Engineer: A histidine sits on a helix at this site, next to a strand of the target, a bacterial class II aldolase/adducin N-terminal domain-containing protein.

The target sequence is: MGAGDLSAFRSAGRTLFSLGLVKASEGNLSSFDGERLVITRTGSELARLGQGDVLEGTPDAPPLDASSDLALHLEMYRERGPGAIAHAHPPGTVPEDWGEGQAHGTYAHAPTLEDAVDHLVLEARERG

The starting binder is a nanobody, numbered sequentially along its chain: EVQLVESGGGLVQPGGSLRLSCAASGVISRINTMGWFRQAPGKGREFVATHESTFSSGRTNYADSVKGRFTISRDNAGNSVYLQMNSLRAEDTAVYYCLFQNPIVTPGNPKSDYWGQGTQVTVSS

Predicted starting complex, target first:
Amino acid sequence: MGAGDLSAFRSAGRTLFSLGLVKASEGNLSSFDGERLVITRTGSELARLGQGDVLEGTPDAPPLDASSDLALHLEMYRERGPGAIAHAHPPGTVPEDWGEGQAHGTYAHAPTLEDAVDHLVLEARERG
Amino acid sequence: EVQLVESGGGLVQPGGSLRLSCAASGVISRINTMGWFRQAPGKGREFVATHESTFSSGRTNYADSVKGRFTISRDNAGNSVYLQMNSLRAEDTAVYYCLFQNPIVTPGNPKSDYWGQGTQVTVSS
Repeated sequence: MGAGDLSAFRSAGRTLFSLGLVKASEGNLSSFDGERLVITRTGSELARLGQGDVLEGTPDAPPLDASSDLALHLEMYRERGPGAIAHAHPPGTVPEDWGEGQAHGTYAHAPTLEDAVDHLVLEARERG
Repeated sequence: EVQLVESGGGLVQPGGSLRLSCAASGVISRINTMGWFRQAPGKGREFVATHESTFSSGRTNYADSVKGRFTISRDNAGNSVYLQMNSLRAEDTAVYYCLFQNPIVTPGNPKSDYWGQGTQVTVSS
């Protein structure tokens, strides 16, 4: 994992937390360049991502401790191509898992993690 | 919802050029990705090119098979995307589908990707 990955992930996570879009261990982040997948660890806190919280792998050999949303991230990359994904819980999201395959909260897919976070911020403001 | 209208397909000789157009209308997010996929008979749908409207700058992506020959461009005022296809080859023959992607994906909303009905491109001598 490169130093730039952790920096970008930490910045994104702090932004989501400071704006009230995630709490505690809510939310997850990833990036994918066509070969290399980087994704937050299950149970990580986006406000305080450390070295061990940002994991690297590939779609065919993903990191074992990856976020529980790994399958949704991979599906989005399959359908949309490379980029970055940010997942947050804006107000009014349903509580926890209702059933198989149903995700909670809101996701953004964009060319960079900063852009993905910016989309979530704009969406939250428009919901008001 | 988003409606997409493609145009510009047709019959062209190998080595020729075509320009595809796609206009999006309806409930349009200001920041989105538009682009093109294609499907040849008996094959799966194949990524061709995308143009992303983002906060920082537009970004383009191309399939390796079309790099250097196809150019995607965008008219943000009209929510339109264009594909200039040069040096066309027989293997470019396909139905070309316009794609619109909302960057926001909400699991309770079954679709965040919208597709046009397609425009036929045929490259034949």

How do they meet?

Analyst: That histidine is target His119, and binder Ile31, Phe55, Pro103 and Ile104 gather around it. The binder's CDR3 loop pairs its backbone with the target strand at Tyr107 and His109 and also reaches target Arg80, while CDR2 rests against target Pro111. All structures and outcomes here are computed, and none is confirmed by experiment.

Engineer: Is the mutant with isoleucine 31 to serine and proline 103 to arginine predicted to be the better binder?

Analyst: No, it is predicted worse, so the starting design remains the incumbent, the best so far. Binder Ile31 in CDR1 and Pro103 in CDR3 both lie against target His119, and the proline's backbone hydrogen bonds to that of target His109. The mutant has no reliable placement. Losing nonpolar cover on His119 may be the cause, but neither mutation can be blamed alone.

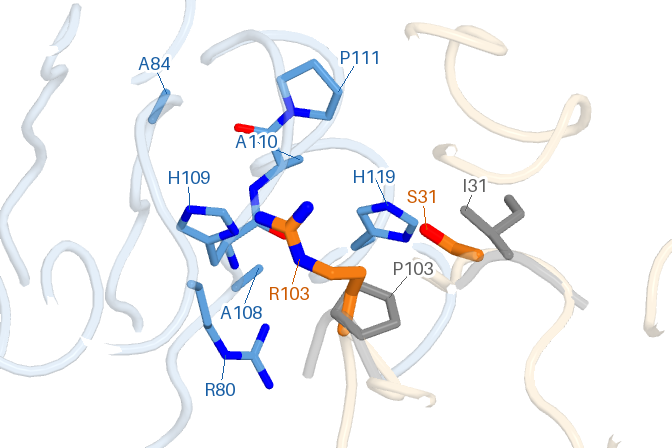
Isoleucine 31 to serine and proline 103 to arginine, overlaid on the earlier pose, with old side chains gray, new ones orange and target residues, including His109 and His119, blue. Dashes in these pictures mark polar contacts in a single prediction; the text follows the consensus of the predictions, so the two can differ.

Engineer: Should I expect phenylalanine 55 to threonine to leave binding intact, or change it?

Analyst: Predicted binding stays intact, and the incumbent is kept. In CDR2, Phe55 leans on the target helix at Asp118, His119 and Leu122. Threonine makes no lasting contact, while binder Arg59 picks up target Asp115. The aromatic ring appears dispensable in this design.

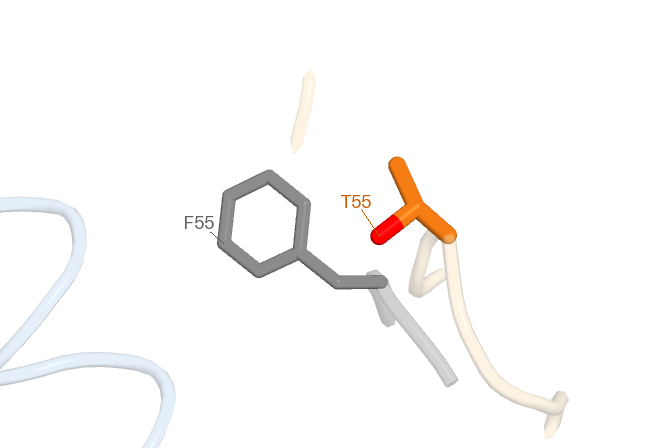
Phenylalanine 55 to threonine, with the old binder overlaid on the new pose and no target residue near enough to draw.

Engineer: I'm planning to introduce glutamate 52 to valine. What happens to binding?

Analyst: It is predicted to decrease, so the mutation is dropped. Glu52 in CDR2 touches target Pro111, and with valine the binding arrangement becomes uncertain. A short, branched side chain may lack the reach this position needs.

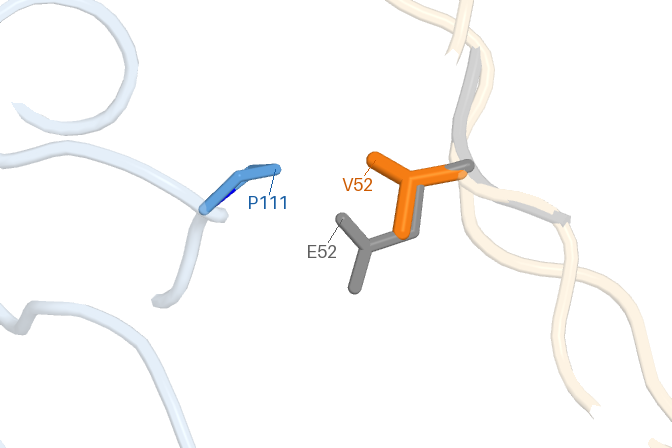
Glutamate 52 to valine, overlaid on the earlier pose beside target Pro111.

Engineer: If I changed valine 105 to glutamate, would binding suffer?

Analyst: Yes, it is predicted to suffer badly, and valine stays. This CDR3 residue sits against target Met76 and shares a backbone hydrogen bond with target Tyr107. No dependable complex emerges for the mutant, plausibly because burying a carboxylate beside methionine means giving up its favorable contact with water.

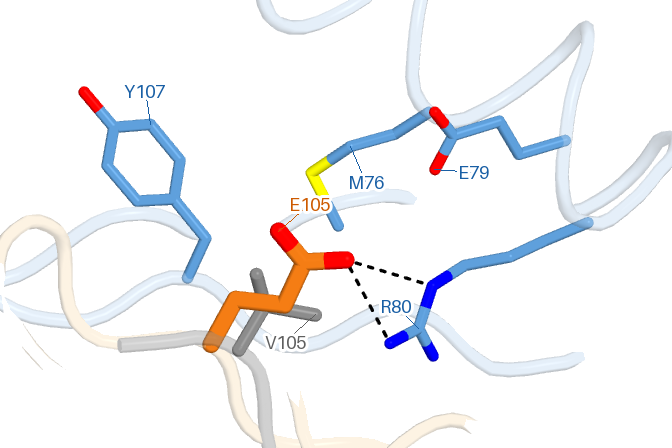
Valine 105 to glutamate, with target Met76, Glu79, Arg80 and Tyr107.

Engineer: Is the glutamate 52 to tyrosine mutant predicted to bind better?

Analyst: Yes, far better in the prediction, and it becomes the incumbent. Where glutamate meets only target Pro111, tyrosine lies across Ala110, Pro111 and Asp115 and hydrogen bonds to His119. A long ring with a polar tip seems to span the gap from loop to helix as neither glutamate nor valine can. Elsewhere, binder Arg30 gains a salt bridge with target Glu126 and binder Asn32 meets target His119, while binder Phe55 leaves target Asp118 and Leu122.

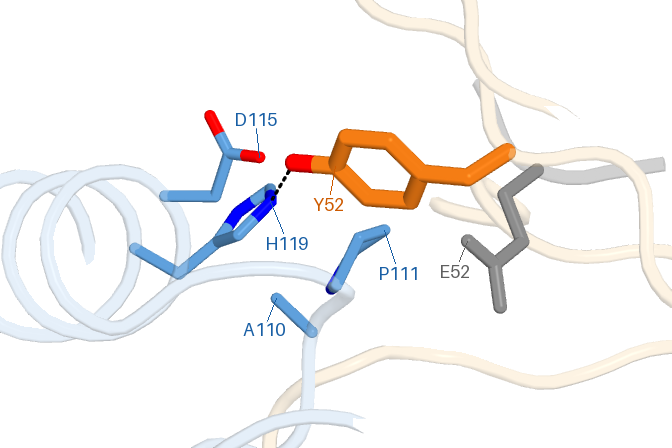
Glutamate 52 to tyrosine, with target Ala110, Pro111, Asp115 and His119.

Engineer: Would proline 103 to alanine leave binding intact, or change it?

Analyst: It changes predicted binding much for the worse, so proline is retained. Pro103 touches target His119 and pairs with the backbone of target His109, whereas the alanine mutant cannot be placed with confidence. Alanine still has backbone groups for hydrogen bonding, so the likely loss is the ring, which both packs and stiffens the loop.

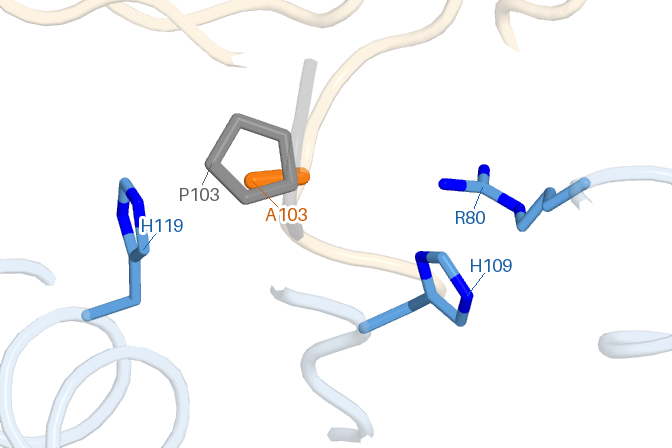
Proline 103 to alanine, with target Arg80, His109 and His119.

Engineer: What happens if I introduce tyrosine 52 to arginine together with aspartate 113 to glutamate?

Analyst: Modelled binding falls sharply, and neither is kept. In the incumbent, Tyr52 bridges target Pro111 and His119, while Asp113 in CDR3 forms a salt bridge with target Arg80 close to the like charge of target Glu79. The mutant yields no trustworthy arrangement. Losing the tyrosine ring is a plausible cause, but the effects cannot be separated.

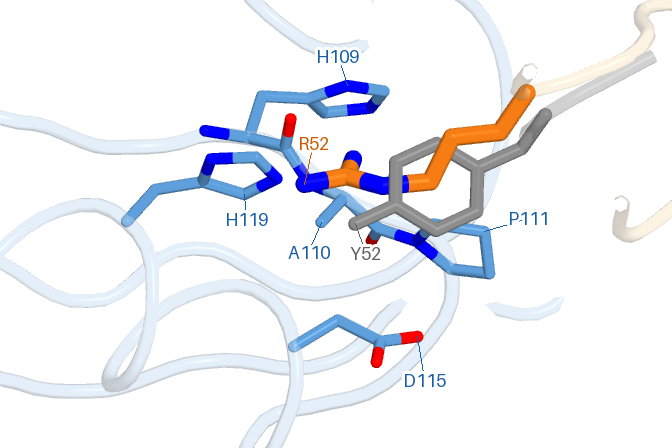
Tyrosine 52 to arginine, overlaid on the earlier pose among target residues including Pro111, Asp115 and His119.

Engineer: Would binding suffer with isoleucine 104 to lysine?

Analyst: Yes, it is expected to suffer, and the incumbent stands. Ile104 in CDR3 nestles among target Thr106, His119, Leu120 and Glu123. Lysine keeps only Thr106 and Glu123, with no salt bridge to the latter, so its long, charged chain may fit poorly. The binder also loses its Arg30 and Asn32 contacts, although its Ile31 meets target His119 and its Gln101 bonds to the backbone of target Glu79.

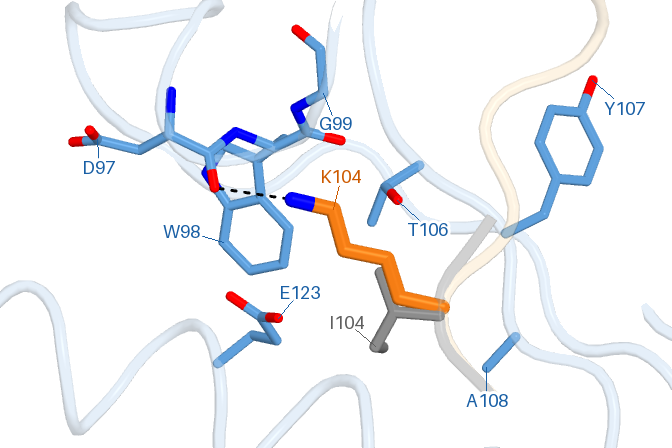
Isoleucine 104 to lysine, with target residues including Thr106, Tyr107 and Glu123.

Engineer: Does asparagine 102 to tyrosine give a better predicted binder?

Analyst: Yes, it is predicted better, and this mutant takes over as incumbent. Either residue hydrogen bonds to target Arg80 through its backbone. Binder Gln101 gains a bond to the backbone of target Glu79, while the Arg30 and Asn32 contacts disappear and binder Tyr52 leaves target Ala110. These contacts do not readily explain the gain; the ring may help shape CDR3.

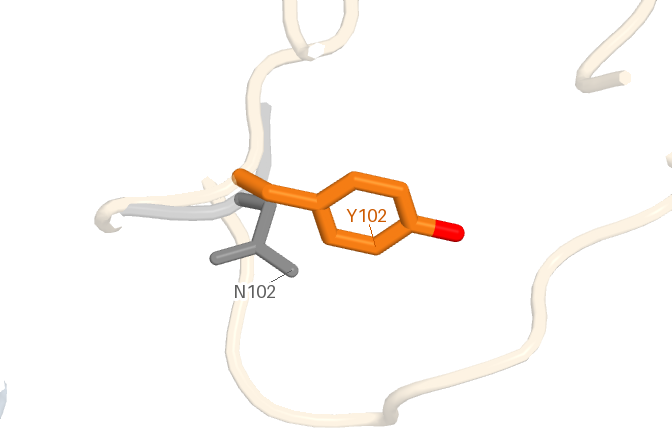
Asparagine 102 to tyrosine, with no target residue close enough to show.

Engineer: Should I expect glutamine 101 to arginine to change binding?

Analyst: Yes, the prediction is far worse, so glutamine stays. Binder Gln101 bonds to the backbone of target Glu79 and lies against target Arg80. With arginine there is no convincing bound structure, perhaps because a larger, positive side chain crowds and repels Arg80.

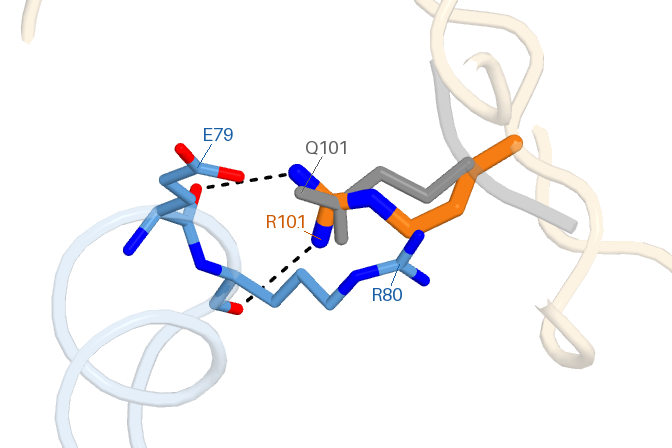
Glutamine 101 to arginine, with target Glu79 and Arg80.

Engineer: I'm planning aspartate 113 to glutamine. What happens to binding?

Analyst: Computed binding stays put, as does the incumbent. The binder gives up its salt bridge with target Arg80, but glutamine touches and hydrogen bonds to target Glu79, where aspartate faces a like charge. The loss and the relief may roughly cancel.

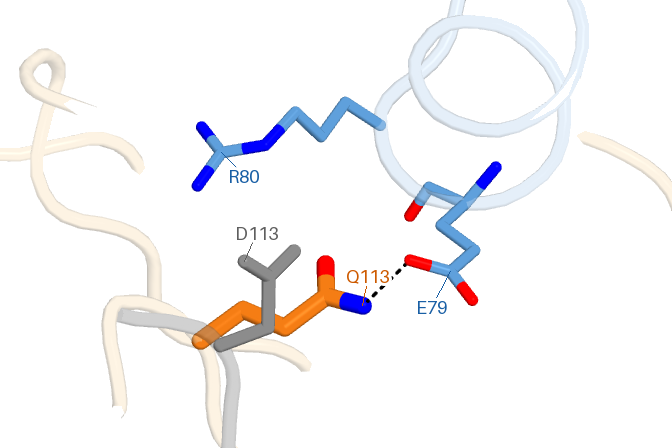
Aspartate 113 to glutamine, with target Glu79 and Arg80.

Engineer: If I changed isoleucine 104 to serine, would binding suffer?

Analyst: No, it is predicted to hold steady, though isoleucine is carried forward. Serine trades the packing against target Thr106, His119, Leu120 and Glu123 for a hydrogen bond to Glu123. Binder Tyr52 settles against target Ala110 and Asp115 but loses its bond to His119. Binder Pro103 gains a backbone bond to target Arg80, and binder Val105 leaves target Met76. Taken with lysine, this suggests that the position accepts a small polar group more readily than a long, charged one.

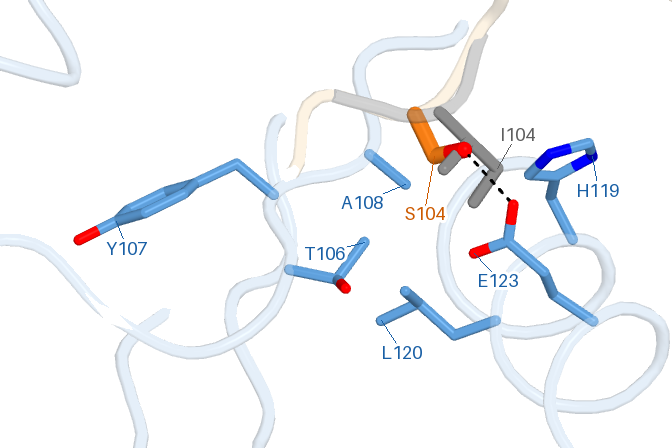
Isoleucine 104 to serine, with target residues including Thr106, His119, Leu120 and Glu123.

Engineer: Is the mutant with threonine 54 to glycine and proline 107 to tryptophan predicted to be the better binder?

Analyst: Yes, it is predicted better, and both mutations enter the incumbent. Binder Pro107 touches target Ala103 and Tyr107, whereas tryptophan spreads over target Leu72, Met76 and Tyr107, a hydrophobic patch that should suit a broad ring. Binder position 54 has no persistent contact either way, but nearby Tyr52 gains target Asp115, and Phe55 gains target Asp118 and His119. Glycine might let CDR2 settle, so the credit belongs to the pair.

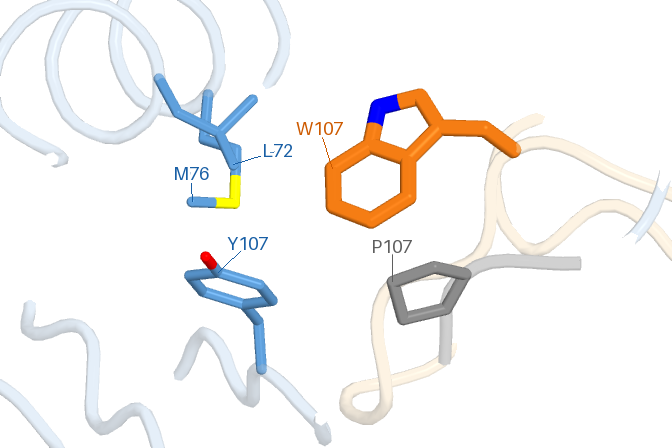
Proline 107 to tryptophan, with the old binder overlaid on the new pose beside target Leu72, Met76 and Tyr107.

Engineer: Should glutamine 101 to glutamate leave binding intact, or change it?

Analyst: It changes for the worse in the prediction, and glutamine is kept. Glutamate still lies against target Arg80, adding a salt bridge to it and a hydrogen bond to target His109, but the bond to the Glu79 backbone goes. Binder Asp113 loses its own bridge to Arg80, so the acids may compete. Binder Val105 and Trp107 also stop packing against target Tyr107, although Trp107 gains a backbone bond with target Gly105.

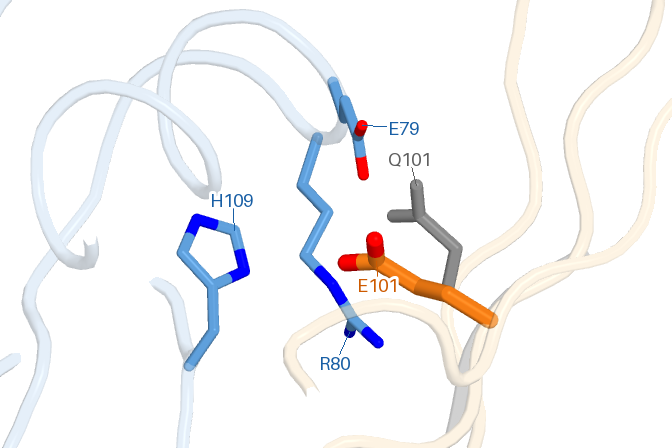
Glutamine 101 to glutamate, with target Glu79, Arg80 and His109.

Engineer: Suppose I introduce threonine 50 to tyrosine. What happens?

Analyst: Predicted binding is about the same, so the incumbent remains. Thr50 in CDR2 only grazes target Arg80, while tyrosine rests on target Pro82 and bonds to its backbone. Binder Tyr52, Phe55 and Ser56 add contacts with target His119, Leu122 and Asp115 respectively, and binder Val105 loses its packing against target Tyr107. Added contacts need not bring a net gain.

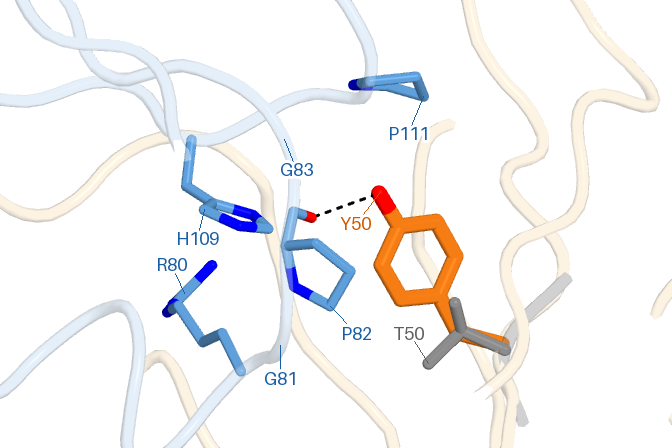
Threonine 50 to tyrosine, with target residues including Arg80, Gly81 and Pro82.

Engineer: If aspartate 113 to glutamine were made in the present incumbent, would binding suffer?

Analyst: Yes, here it is predicted to suffer, and aspartate stays. Glutamine again swaps the salt bridge with target Arg80 for a hydrogen bond to target Glu79. But aspartate now shows no close approach to Glu79, so there may be no repulsion to relieve. Binder Val105 and Trp107 also lose their packing against target Tyr107, while Trp107 picks up target His104. A mutation tolerated in one background can be costly in another.

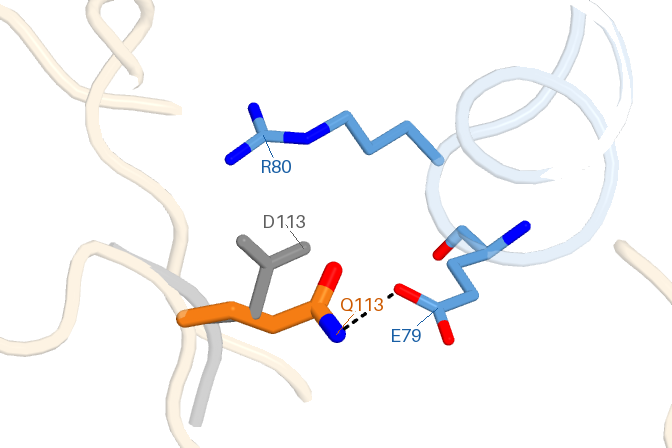
Aspartate 113 to glutamine, beside target Glu79 and Arg80.

Engineer: Which design is best overall?

Analyst: The one combining glutamate 52 to tyrosine, threonine 54 to glycine, asparagine 102 to tyrosine and proline 107 to tryptophan. It is predicted to bind far better than the start, with a confidently modelled interface.

Its sequence is: EVQLVESGGGLVQPGGSLRLSCAASGVISRINTMGWFRQAPGKGREFVATHYSGFSSGRTNYADSVKGRFTISRDNAGNSVYLQMNSLRAEDTAVYYCLFQYPIVTWGNPKSDYWGQGTQVTVSS

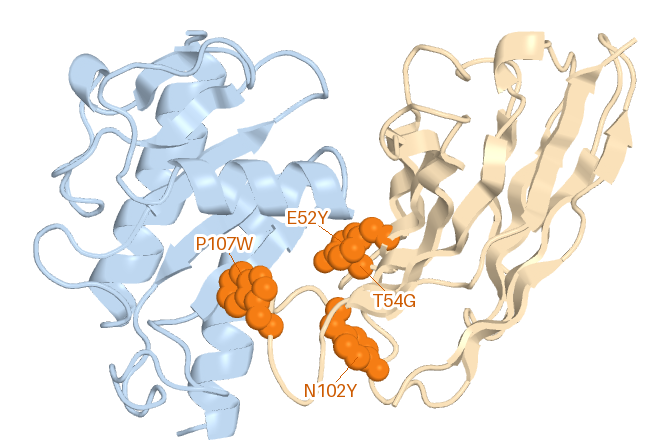
The whole final complex, with the target pale blue, the binder pale orange and side chains that differ from the start as orange spheres.

Engineer: What does this target want from a binder?

Analyst: The predictions favor a CDR3 paired with the target strand, with proline at binder position 103 against target His119 and nonpolar valine at 105 against target Met76. They favor tyrosine at 52, reaching from target Pro111 to His119, and tyrosine at 102, for less evident reasons. Tryptophan at 107 on the hydrophobic patch is favored in company with glycine at 54. Around target Arg80, they prefer neutral glutamine at binder position 101 and acidic aspartate at 113.

Binder positions 50, 55 and 104 appear more forgiving, accepting tyrosine, threonine and serine respectively in the backgrounds tried. The predictions argue against either charge at 101, lysine at 104, glutamate at 105, valine at 52 and loss of the proline at 103.